# A two-helix minibinder on 7-carboxy-7-deazaguanine synthase

The surface this binder covers on bacterial 7-carboxy-7-deazaguanine synthase is mostly loops, with glycines, aromatic rings and charged side chains close together. The binder is 63 residues long and lays two helices across it.

Target sequence: MEEFYTIQGEGFNSGKAAYFIRLGGCDVGCHWCDVKESWDANLHPLTSTDKIVENAIQYPGKAVVVTGGEPLIYNLNNLTQQLKAKGIVTFIETSGAYPLSGNWDWICLSPKKFKAPRKDIAPFANELKVIVFNKSDFIWAEEHAAMVSPTCKLYLQPEWSKSAEMTPLIINYVMNNPKWEISLQTHKFLNIP

Starting binder: QNLSPEERAETRDYIAFLERQMEEARRQIEAARAAGDPKRTRRLELDLQELMIDRSLIVGALQ

Helix 1 lies against the target's K113, F133 and S161. Helix 2 runs from the target's E2 and R22, past G25, G69 and W32, to K112 and F114. All structures and binding effects here are computed predictions, not laboratory measurements. Each step mutates the current lead, the best design so far, and is compared with it.

## The lysine loop and the glycine loops

Relative to the starting design, Y14F+L57Y is predicted to bind about the same. Without its hydroxyl, the binder's residue 14 keeps the target's F133 but loses K113. The larger Y57 reaches the target's K112 as well as K115. These changes may offset each other, and the starting design remains the lead.

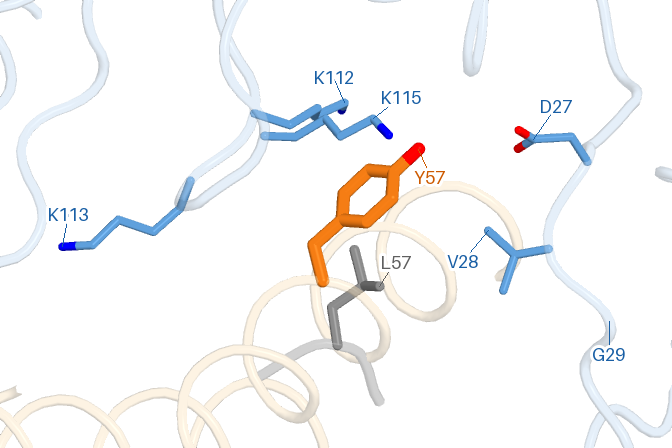
L57Y near the target's K112, K113 and K115, with the old side chain in gray, the new one in orange and target residues in blue. Throughout, dashed lines are the polar contacts of just the one model drawn; only those that persist from model to model count as bonds in the text.

With Q49Y+I58L, the predicted interaction suffers badly. The binder's Q49 had hydrogen-bonded to the backbone of the target's G25, and I58 had rested against F114. The variant cannot be placed reliably on the target. A stiff ring may fit poorly beside the glycine loop, though either mutation could be responsible.

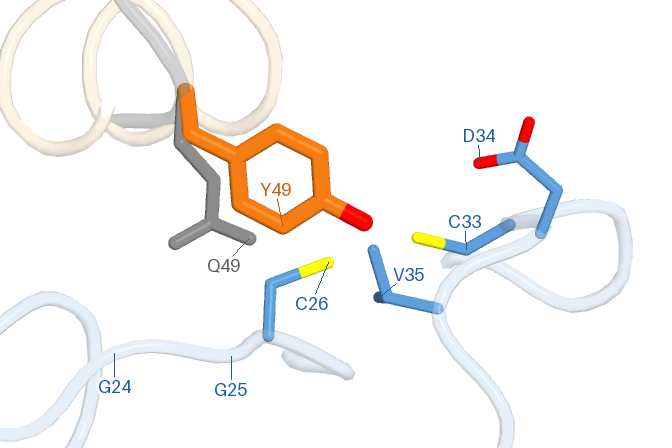
Q49Y, laid onto the earlier design's pose, near the target's G24, G25 and C26.

In the L46G+E50K variant, modelled recognition of the target is far poorer, and no dependable binding position emerges. In the lead, L46 leans on the target's R22, while E50 forms a salt bridge with it and hydrogen-bonds to the G69 backbone. Lysine would put like charges together, and glycine both removes a side chain and tends to loosen a helix.

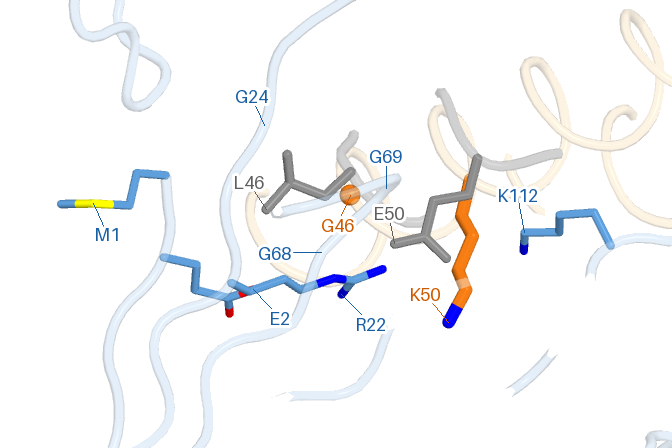
L46G+E50K near the target's R22, G68 and G69.

With E10I+E50D, binding is expected to fall sharply, again without a trustworthy pose. Isoleucine cannot reproduce the hydrogen bond from the binder's E10 to the target's S136. Aspartate keeps the charge at 50 but is a carbon shorter, perhaps too short to reach both R22 and G69 on the target.

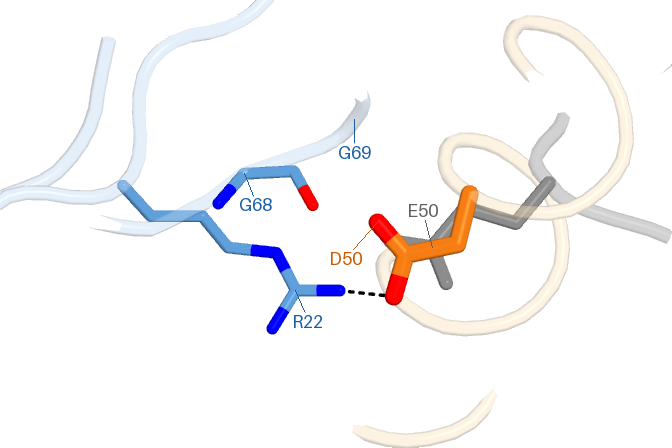
E50D near the target's R22, G68 and G69.

## Around the target's W32 and F133

Relative to the current lead, D13E+Q49E is predicted to bind better. The binder's D13 only grazed the target's F133, whereas the longer E13 lies against that ring and forms a salt bridge with K162. E49 keeps the hydrogen bond to the target's G25 backbone, adds one to W32 and touches G24. Nearby, the binder's I53 meets W32 and its R42 pairs with D27. Either glutamate could supply the gain, and both carry forward in the new lead.

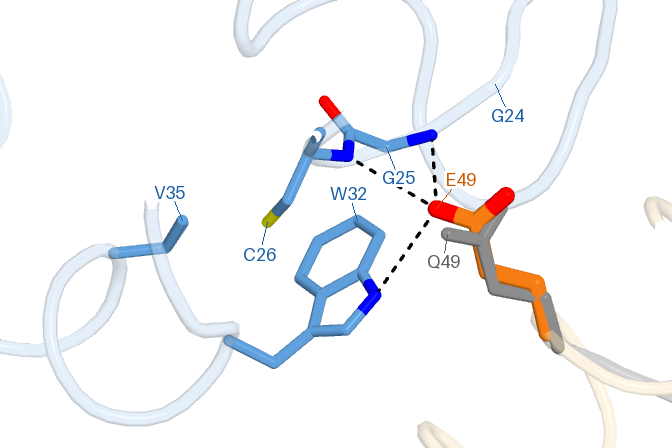
Q49E near the target's G24, G25 and W32.

The modelled interaction suffers heavily with R42P+L46Q+E49F+E50M, which has no credible placement on the target. The mutations remove the charges that paired R42 with the target's D27 and E50 with R22. They also replace the hydrogen-bonding E49 with a ring, make the leucine beside R22 polar, and put proline in a helix. Their effects cannot be separated.

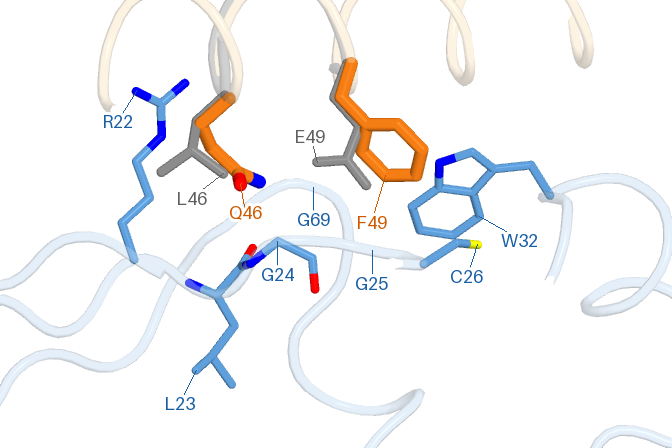
L46Q+E49F, laid onto the earlier design's pose, near the target's R22, G25 and W32.

In the Y14W+F17S+A25V+I58A variant, predicted recognition is far better. The binder's W14 keeps the target's K113 and F133 and extends to E159. S17 gives up the contact F17 made with E159, but stays beside F133 and hydrogen-bonds to S161. The binder's unchanged Q21 now hydrogen-bonds to both E159 and S161.

One reading is that shrinking residue 17 makes room for the tryptophan and for Q21, although no mutation is tested alone. The binder's A58 still touches the target's F114, V25 makes no lasting contact, and E49 loses its hydrogen bond to W32. All four mutations carry forward in the new lead.

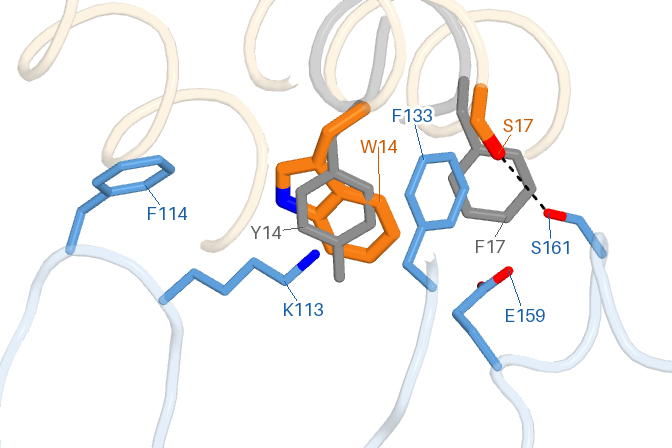
Y14W+F17S near the target's K113, F133, E159 and S161.

## The target's S161 and F114

With Q21Y+L57M, binding is expected to decrease. The binder's Y21 still hydrogen-bonds to the target's E159, and now bonds to the backbone of S161. M57 keeps the target's K115 but lets go of K112, and the binder's E49 and E50 slip from G24 and G68. Other contacts form, so the cause is unclear, but helix 2 may be seated less well.

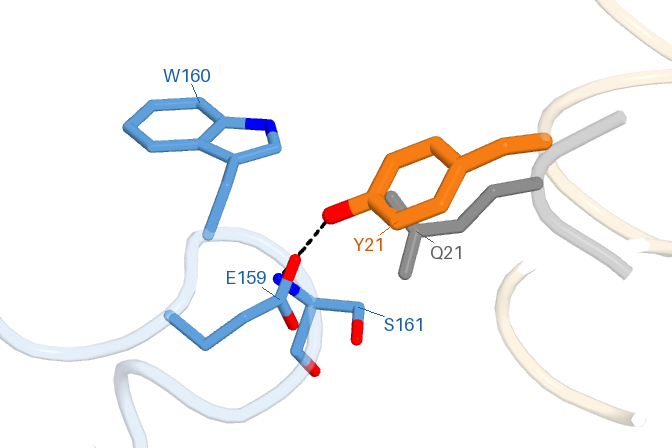
Q21Y near the target's E159, W160 and S161.

Relative to the current lead, T11Q+A61R is predicted to bind worse. Both binder positions touch the target's F114 before and after, so the longer polar side chains find no new partner. The binder's Q21 loses its hydrogen bond to S161, but the contacts offer little further explanation.

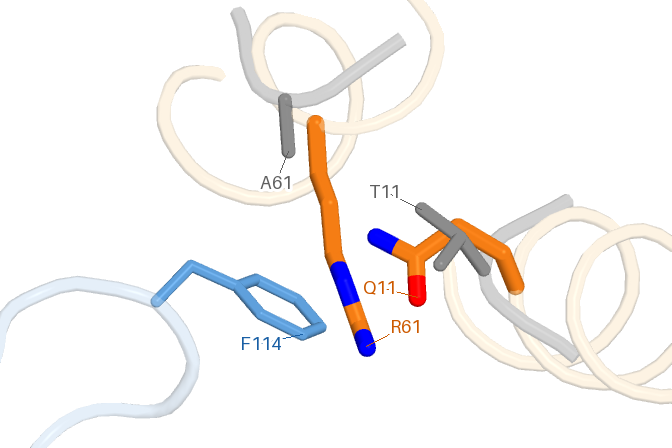
T11Q+A61R around the target's F114.

## Helix 2 between the target's E2 and W32

The predicted interaction suffers greatly with E13R+E49P. The binder's R13 hardly reaches the target's F133 and cannot pair with the positive K162. P49 gives up the target's G24, G25 and W32, and proline may also distort helix 2. The damage spreads along both helices, as the binder's W14 leaves K113 and its I53 leaves W32.

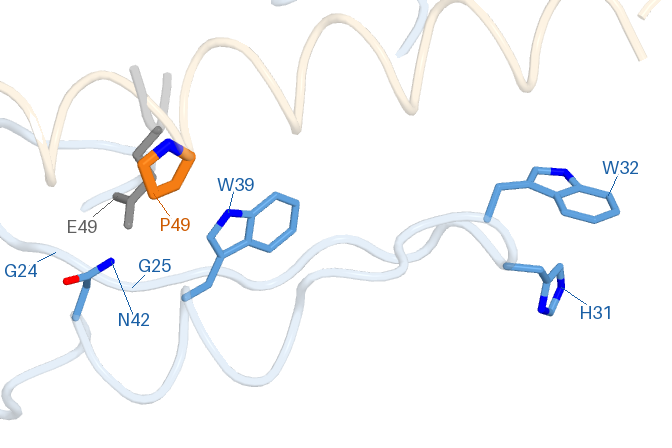
E49P near the target's G24, G25 and W32.

In the E13Q+R43Q+L46F+E49S variant, computed recognition is poorer. The binder's neutral Q13 loses the salt bridge to the target's K162. Q43 still touches E2 but loses the charge pairing, along with P193 and R22. The short S49 holds nothing consistently. F46 spreads across the target's M1, E2 and R22 through G24, yet the broader contact apparently cannot make up for these losses.

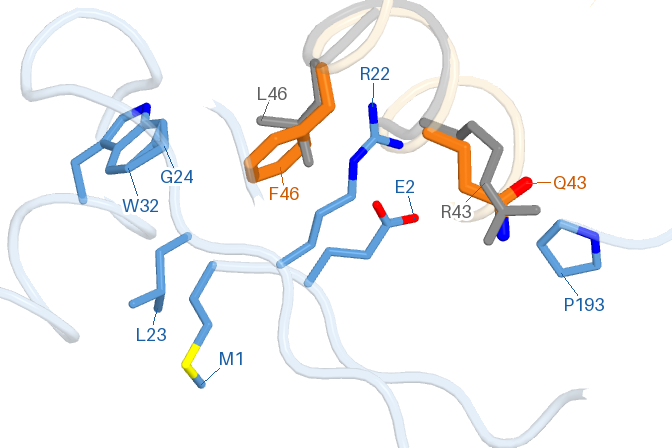
R43Q+L46F near the target's E2, R22, G24 and P193.

With R42P+E49K, binding is expected to weaken. In the current lead, R42 only brushes the target's M1, so proline costs little direct contact, though it may strain the helix. K49 abandons the target's G24, G25 and W32 for W39, and the binder's I53 also comes off W32.

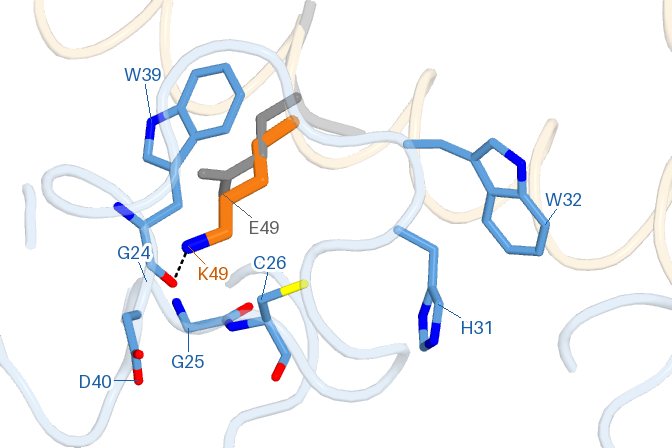
E49K near the target's G24, G25, W32 and W39.

Relative to the current lead, T11V+E13Q+R42L+E49D is predicted to bind worse. The binder's V11 keeps the target's F114, and L42 picks up E2. However, Q13 again loses the K162 salt bridge, and D49 retains only a faint touch on W32. Since aspartate preserves the charge, its missing hydrogen bond to G25 suggests that reach matters at 49.

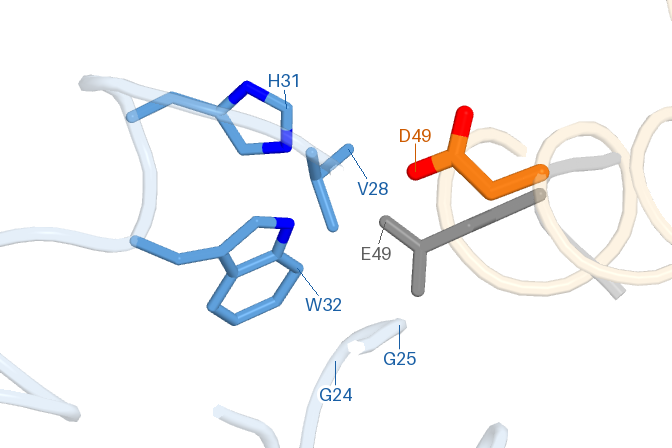
E49D near the target's G24, G25 and W32.

## Polar partners along both helices

The modelled interaction suffers with Q21V+D47Q. Valine cannot make the hydrogen bonds that the binder's Q21 made to the target's E159 and S161, and it drops out of the interface. Q47 trades the salt bridge with R22 for a glancing contact. Each helix thus loses a polar anchor, and either loss could explain the result.

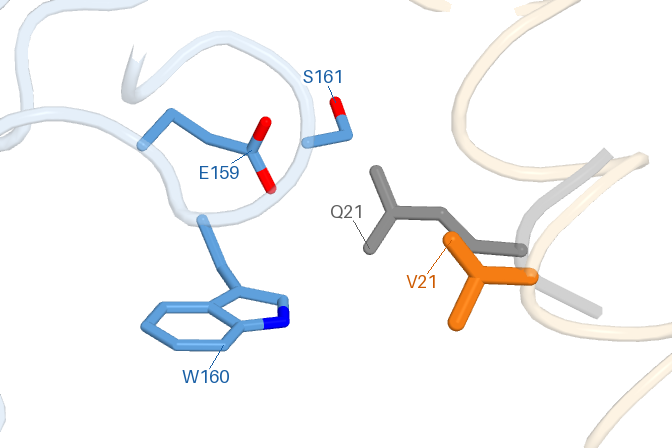
Q21V near the target's E159, W160 and S161.

In the L3V+R42Y+R43M+D54E variant, predicted recognition is much poorer. The binder's Y42 gains hydrogen bonds to the target's D27 and the M1 backbone. But M43, while touching E2, F4 and R22, cannot form a salt bridge with E2. E54 scarcely meets the target's K112 despite keeping its charge, and V3 loses F114. The new contacts seem a poor exchange for the lost charge pairs.

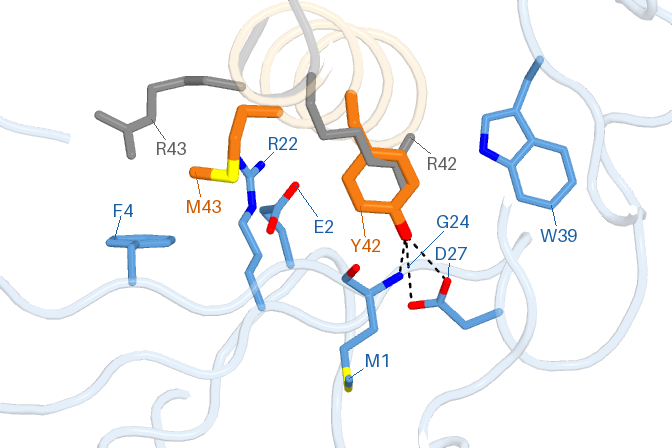
R42Y+R43M near the target's M1, E2, F4, R22 and D27.

With R43S+L46F+E49D+L57V, binding is expected to drop steeply. The binder's S43 hydrogen-bonds to the target's E2 but loses the salt bridge and the P193 contact. D49 has no stable partner, and V57 exchanges the target's K112 and K115 for F114. F46 again covers more surface than leucine, which apparently does not compensate for shortening the other side chains.

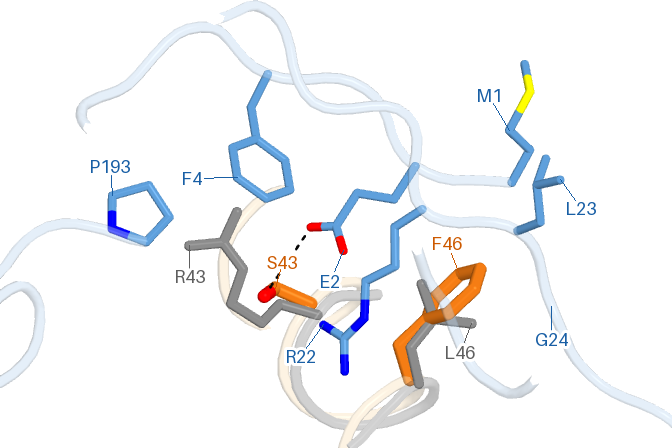
R43S+L46F near the target's E2, R22, G24 and P193.

Relative to the current lead, W14Q+D54I is predicted to bind far worse, and its position on the target becomes uncertain. Glutamine lacks the broad ring that the binder's W14 laid against the target's K113, F133 and E159. Isoleucine removes the charge that paired D54 with the target's K112. Either could be the larger loss.

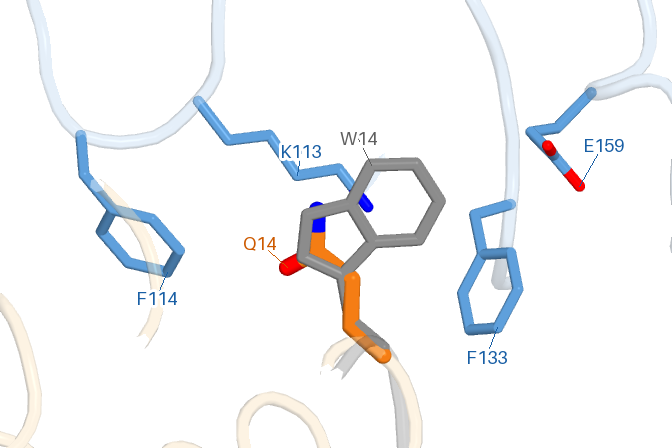
W14Q, laid onto the earlier design's pose, near the target's K113, F133 and E159.

The predicted interaction suffers with R42P+E49Q. Restoring the binder's original glutamine keeps the target's G24 and the G25 hydrogen bond, but swaps W32 for W39. The binder's I53 loses W32 too, and P42 makes no regular contact. This echoes R42P+E49K, so the shared proline may matter as much as the missing glutamate.

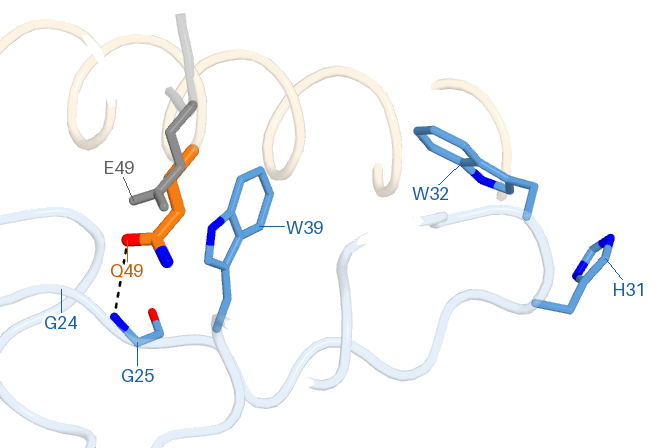
E49Q near the target's G24, G25, W32 and W39.

## What this surface asks of a binder

The best design overall carries D13E+Y14W+F17S+A25V+Q49E+I58A. It is predicted to bind far better than the starting design, and its interface is modelled with confidence.

Final binder: QNLSPEERAETREWIASLERQMEEVRRQIEAARAAGDPKRTRRLELDLEELMIDRSLAVGALQ

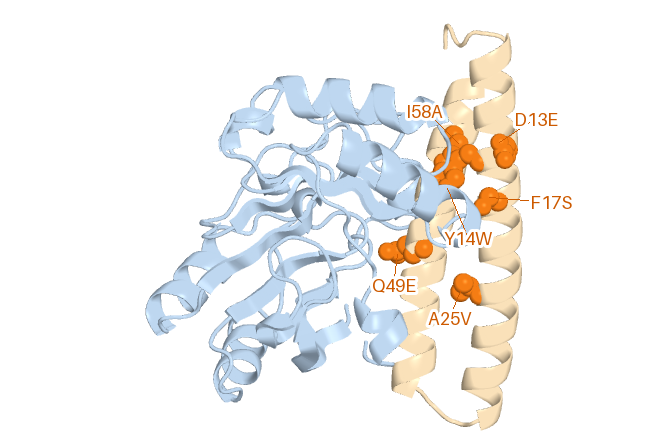
The final complex, with the target in pale blue, the binder in pale orange and side chains that differ from the start as orange spheres.

Because every step combines mutations, preferences at single positions are inferences. On helix 1, the predictions favor a large aromatic at 14 against the target's K113, F133 and E159, together with a small polar residue at 17 and glutamine at 21 to hydrogen-bond with S161. They also favor glutamate at 13, long enough to reach the target's K162.

On helix 2, they favor matched charges: the binder's R43 for the target's E2, D47 and E50 for R22, and D54 for K112. Glutamate at 49 suits the target's G25 backbone and W32. The binder's nonpolar L46, I53 and L57 cover the target's R22, W32 and K112/K115 respectively, while alanines at 58 and 61 suffice beside F114.

The predictions argue against neutralizing or reversing those charges, putting proline in helix 2, or placing a ring or a short side chain at 49. Even swaps that keep the charge deserve caution, since the preferred designs have the longer acid at 13, 49 and 50 and the shorter one at 54.